Our target is the cell division protein ZapA from Apibacter, or possibly one domain of it: MSQKVNIRIAGRSYPLVVKNEEEEVLRKAAKRIEEYVSTFENNYNINEKQDALAMSALQLASELENLINKNSEEKSEILLRIKKISNLVTTDK

We start from this minibinder of 64 residues: SESLIEQAERILARAERAAKRRIREIRRSGDDSPEARALILALRLFIIVAQRALEALRRRRRNS

Co-folded model of the target and the binder:
Amino acid sequence: MSQKVNIRIAGRSYPLVVKNEEEEVLRKAAKRIEEYVSTFENNYNINEKQDALAMSALQLASELENLINKNSEEKSEILLRIKKISNLVTTDK
Amino acid sequence: SESLIEQAERILARAERAAKRRIREIRRSGDDSPEARALILALRLFIIVAQRALEALRRRRRNS
Repeated sequence: MSQKVNIRIAGRSYPLVVKNEEEEVLRKAAKRIEEYVSTFENNYNINEKQDALAMSALQLASELENLINKNSEEKSEILLRIKKISNLVTTDK
Repeated sequence: SESLIEQAERILARAERAAKRRIREIRRSGDDSPEARALILALRLFIIVAQRALEALRRRRRNS
């Protein structure tokens, strides 16, 4: 059986159609993303939801690249680039 | 020189394409295990997040 599940990420609601047994996995994944968003807001002084989400997406992109390449040196370089980009979106506002 | 915002856009665009490709690969393989379905859901969610992140970065590039 399938159902429509509304998932909130960084202040927006997203309707997704999923099988009933998949709802818990989807909600856990969304919670993990919100934890990344909160970490960037709190620990990197990012005040805007969209900027914190962008940093969270870059973190996830780095993890995806690591799985594809299976190369720890590339992972370290990507993480360093993410840190540099974090400095650009971190403001004194 | 290549801006950090442009680098971030490139990384996210590539990751979005890779996520879409991975979904197609899993569906083509016929793997309908709970683990495969969970991965597809996670990749779908990542695509949504990546698209929002790209929008935010493109806005910053225009304003810089």

The site combines the target's helices and strands. The helices offer a largely nonpolar stretch from L53 to L64, flanked by the acidic D51 and E65, while the strands contribute I9, R12, Y14 and L16. Every structure and every effect on binding you will meet comes from computation, not experiment. Each round changes the binder's best version so far, which we call the baseline.

In round one, introducing D32Y/A53M is predicted to lower binding. The binder trades a loop acid for an aromatic ring and gains bulk in its second helix. Neither the start nor the variant can be placed reliably on the target, so contacts offer no explanation.

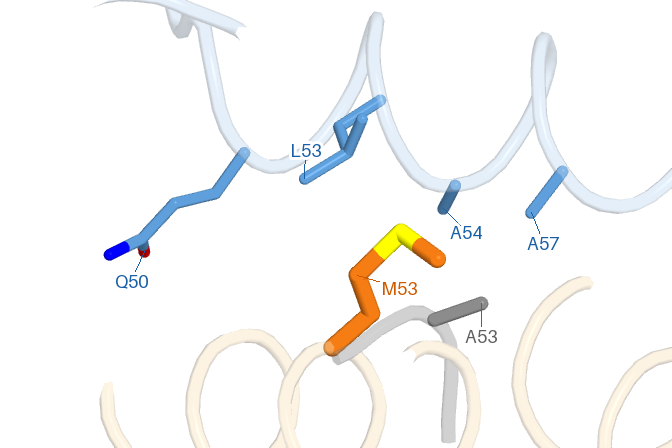
Here is A53M with target Q50, L53, A54 and A57, the old side chain gray, the new one orange and the target's residues blue. Only one of the repeated predictions is pictured each time, with dashes for its possible hydrogen bonds; the description keeps to bonds found in a majority of the models.

Round two is I48K, and the direction of predicted binding is downward. A branched hydrocarbon in the second helix becomes a flexible, charged chain. The position may prefer something nonpolar, but without a trustworthy pose that is a guess.

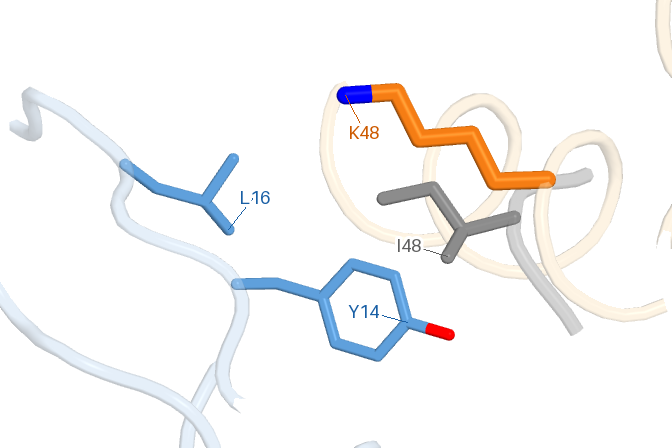
I48K is shown with target Y14 and L16.

In round three the binder is altered by R44K/R52Y, and its modelled grip loosens. One arginine in the second helix becomes another base, and the other becomes aromatic. The placement remains uncertain, and we cannot separate the two effects.

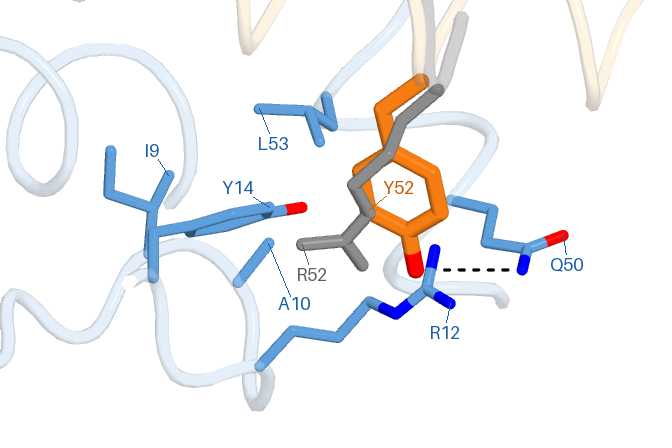
R52Y appears with target I9, A10, R12, Y14, Q50 and L53.

What happens with I11M, in round four, is that predicted binding stays about where it was. This exchanges nonpolar side chains of similar size in the first helix, and the pose is still unresolved. We keep the starting design.

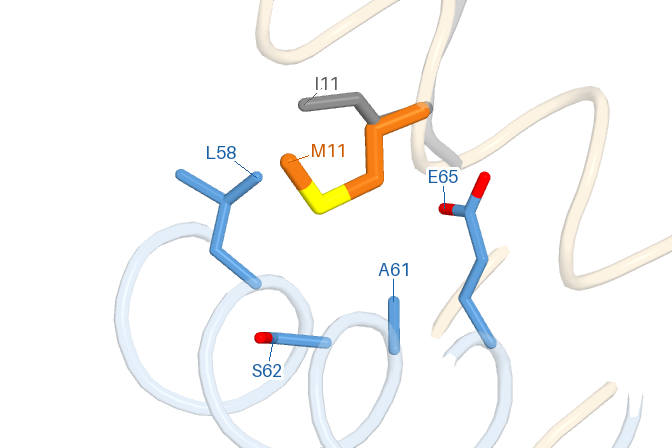
I11M is shown with target L58, A61, S62 and E65, the old binder laid onto the new pose.

If R52M goes ahead, as it does in round five, the baseline is roughly matched in computed binding. Methionine keeps much of arginine's reach without its charge, but there are no dependable contacts to interpret. The substitution is not kept.

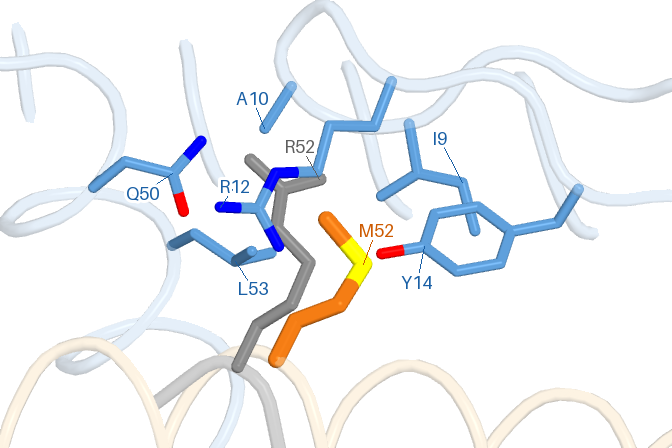
R52M appears with target I9, A10, R12, Y14, Q50 and L53.

Round six brings A8G/A18L, and the computed verdict is an improved binder. We now have a credible pose. In the binder's first helix, G8 grazes target L58 and I85, while L18 brushes target L64, E65 and I68. Less bulk at one spot and more at another may help the helix settle, though such light contacts explain little, and neither substitution can claim the credit alone. Both enter the baseline.

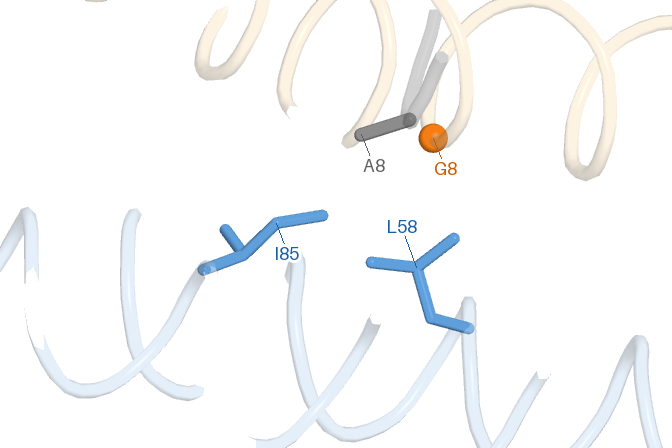
A8G is shown with target L58 and I85.

Introducing Q7N/R60A in round seven is expected to lower binding. In the baseline, binder Q7 just reaches target R81, and binder R60 forms a salt bridge with target D51. With both side chains shortened, the pose becomes uncertain again. Losing the charge pair is a plausible cause, but this round does not isolate it.

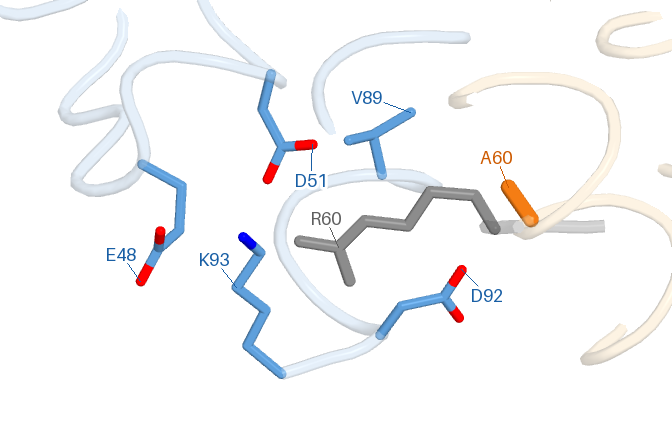
R60A appears with target E48, D51, V89, D92 and K93.

Round eight is R52L, and predicted binding heads downward. Binder R52 lies close to the like charge of target R12, yet it packs against A10, R12 and L53, and hydrogen bonds to Y14, Q50 and the backbone of I9 and A10, all on the target. The leucine variant has no reliable placement. Perhaps leucine gives up those bonds without the reach or surface to compensate.

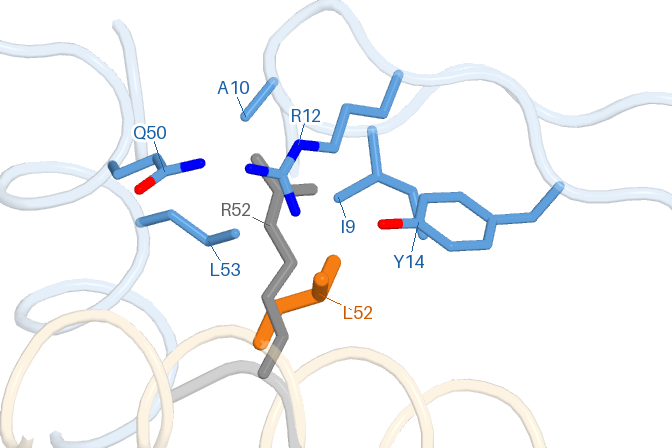
R52L is shown with target I9, A10, R12, Y14, Q50 and L53.

In round nine the binder is altered by L57T, and its predicted grip loosens sharply. Binder L57, in the second helix, rests against target A54, and with threonine the pose is no longer clear. Threonine is smaller, more polar and less comfortable in a helix, any of which could matter.

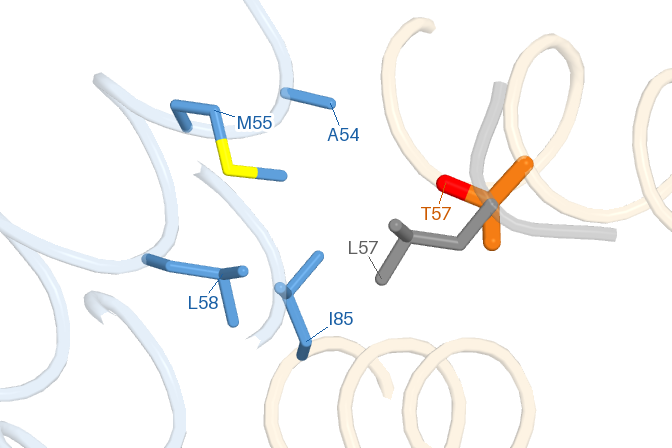
L57T appears with target A54, M55, L58 and I85.

What happens with R52W, in round ten, is that predicted binding goes up a great deal. Arginine's hydrogen bonds give way to tryptophan packing against target R12, S13, Y14 and L53. The broad ring probably covers this patch well while relieving repulsion from R12. Removing the charge seems insufficient in itself, since neither methionine nor leucine helps.

The gain comes even though binder R37 loses its salt bridge with target E21, and binder V49 its contact with target I9. W52 joins the baseline.

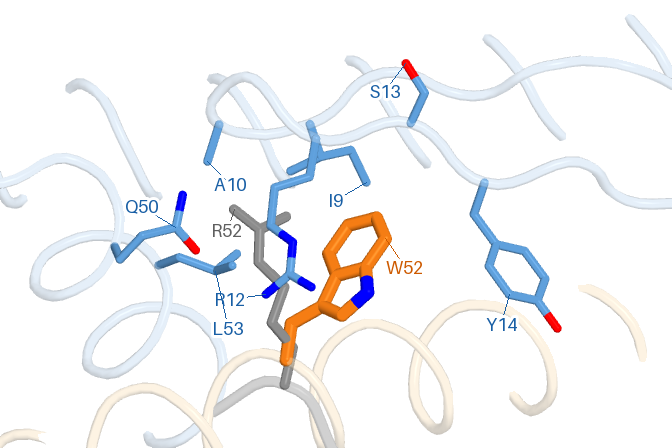
R52W is shown with target I9, A10, R12, S13, Y14, Q50 and L53.

If we make R37Q/F46V, in round eleven, the baseline remains by far the better predicted binder. Binder R37 sits near the like charge of target K19, while binder F46 lies against target L60, A61 and L64. The variant cannot be placed with confidence. Shrinking the ring to valine seems the likelier culprit, although both substitutions may contribute.

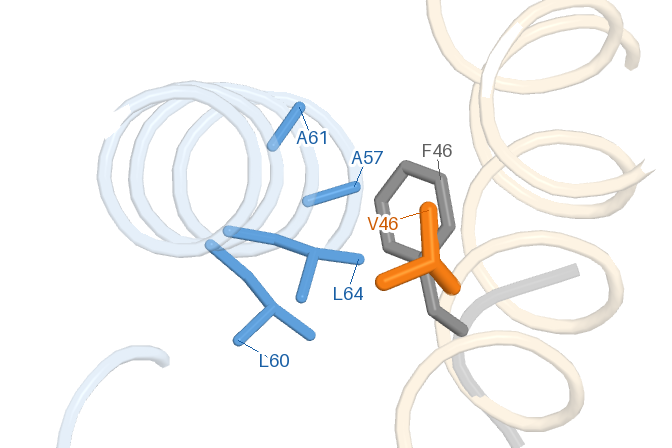
F46V appears with target A57, L60, A61 and L64.

Round twelve brings L4P, and the verdict is a better predicted binder. Proline packs against target K84 and L88 just as leucine does, so the contacts do not explain the gain. Proline is often tolerated near the beginning of a helix, and its rigidity might help here. We carry P4 forward.

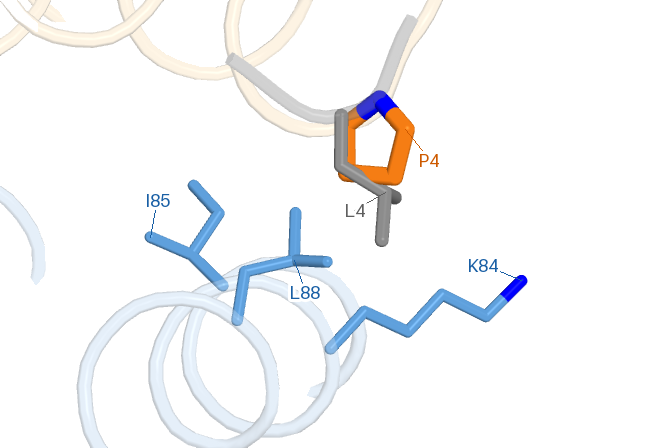
L4P is shown with target K84, I85 and L88.

Introducing R59Y in round thirteen leaves predicted binding essentially intact. Binder R59, late in the second helix, only skims target Q50, and tyrosine finds no lasting partner. Binder R14 also stops packing against target E65, at little apparent cost. Position 59 looks peripheral, and the baseline stands.

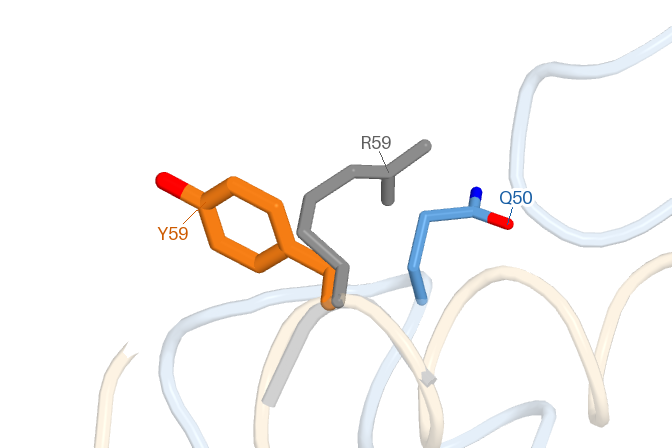
R59Y appears with target Q50.

Round fourteen is I48L, and the direction of computed binding is steeply downward. Both isomers touch target Y14 and L16, but the neighboring binder residue, V49, loses its packing against target I33 and A57. Isoleucine's particular shape may set how this helix sits, which would also fit the poor showing of lysine here.

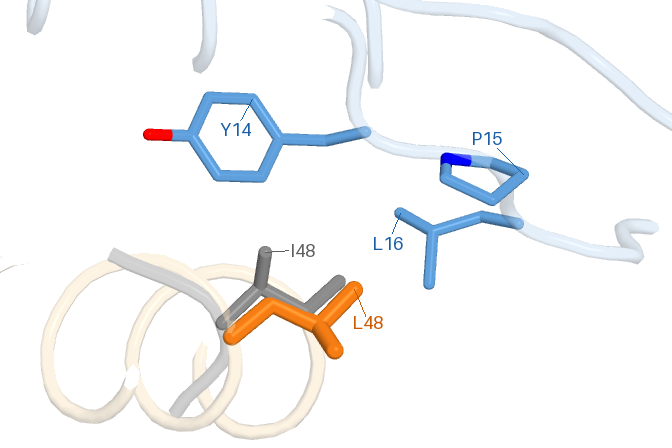
I48L is shown with target Y14, P15 and L16.

In round fifteen the binder is altered by R14L, and its modelled grip becomes much looser. From the first helix, R14 both packs against target E65 and forms a salt bridge with it. Leucine cannot pair with that acid, and the pose turns unreliable, suggesting that the charge helps anchor this helix.

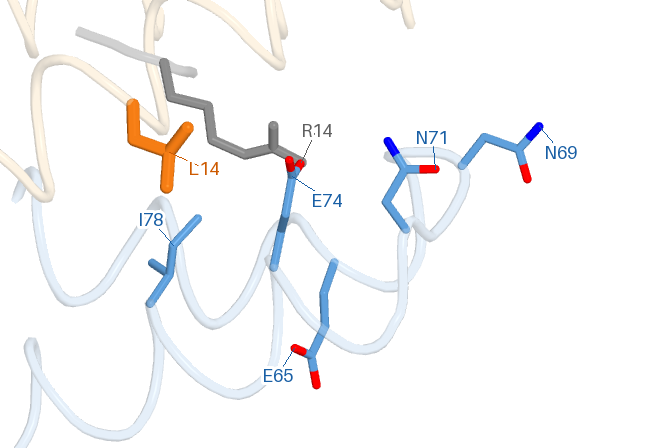
R14L appears with target E65, N69, N71, E74 and I78.

What happens with L18R/W52Y, in round sixteen, is that predicted binding goes far down. Binder R18 replaces leucine's glancing contacts with salt bridges to target E65 and E74. Binder Y52 still meets target R12, Y14 and L53, but misses S13. Elsewhere, binder P4 loses target K84, and binder L45 loses target A30. We cannot divide the blame, but new salt bridges evidently do not guarantee a gain.

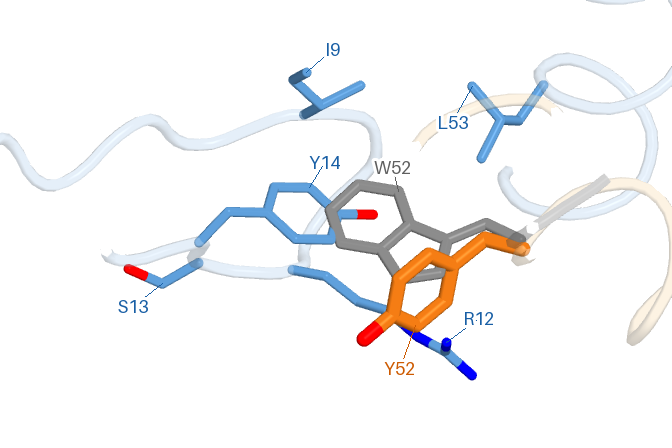
W52Y is shown with target I9, R12, S13, Y14 and L53.

If R22L goes ahead, in round seventeen, the baseline is expected to stay the better binder. R22, in the binder's first helix, leans on target I68, which leucine scarcely reaches. Length may count for more than hydrophobicity here.

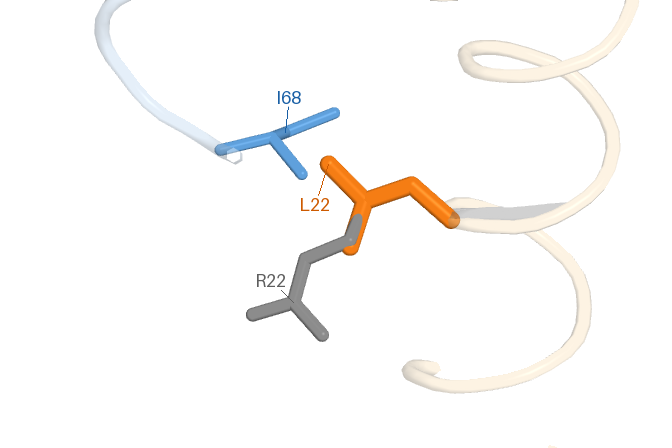
R22L appears with target I68.

Round eighteen brings F46W, and the computed verdict is a greatly impaired binder. Tryptophan keeps phenylalanine's contacts with target L60, A61 and L64, and adds A57. However, binder V49 loses that same A57, and binder L45 loses target I9. The larger ring may be wedging its neighbors away from the surface, so F46 stays.

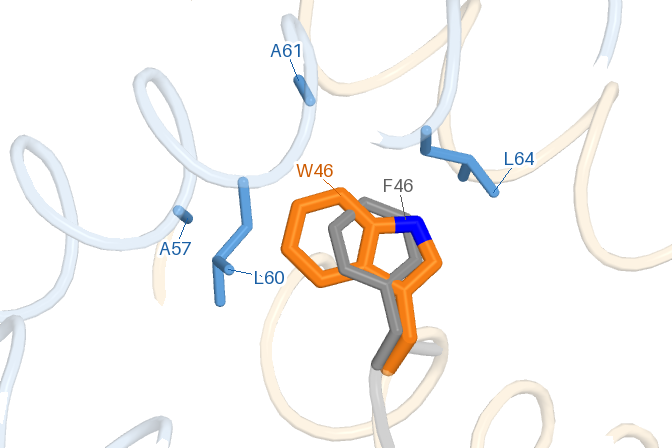
F46W is shown with target A57, L60, A61 and L64.

The best design is therefore the one from round twelve, carrying L4P/A8G/A18L/R52W. It has a confidently modelled interface and is predicted to bind far better than the start: SESPIEQGERILARAERLAKRRIREIRRSGDDSPEARALILALRLFIIVAQWALEALRRRRRNS

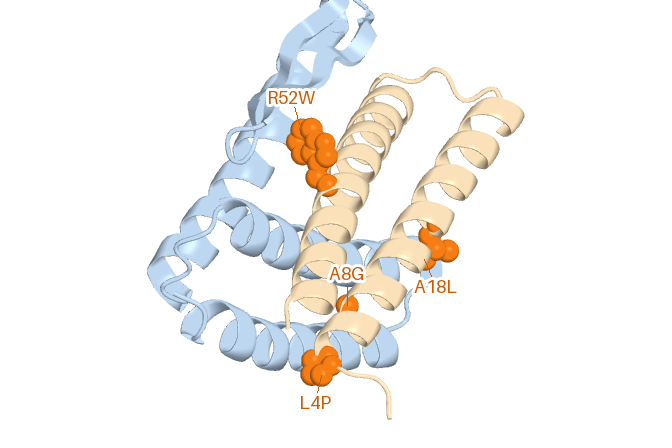
The whole final complex has the target in pale blue, the binder in pale orange and the side chains that differ from the start as orange spheres.

So what does this target want? The predictions favor a closely fitted nonpolar face on the binder's second helix. That means tryptophan at 52 against the target strand around Y14, isoleucine at 48 beside target L16, phenylalanine at 46 against target L60, A61 and L64, and leucine at 57 over target A54. Binder L45 and V49 complete this face, though neither is varied here.

Around it, they favor arginine at 14 for target E65, a long side chain at 22 for target I68 and, less certainly, arginine at 60 for target D51. The first helix also does better with proline at 4, and with G8 and L18 taken as a pair.

They discourage shortening those arginines, putting lysine at 48 or threonine at 57, and reshaping side chains that already fit. At 46 and 48, even a conservative substitution can keep its own contacts while costing its neighbors theirs.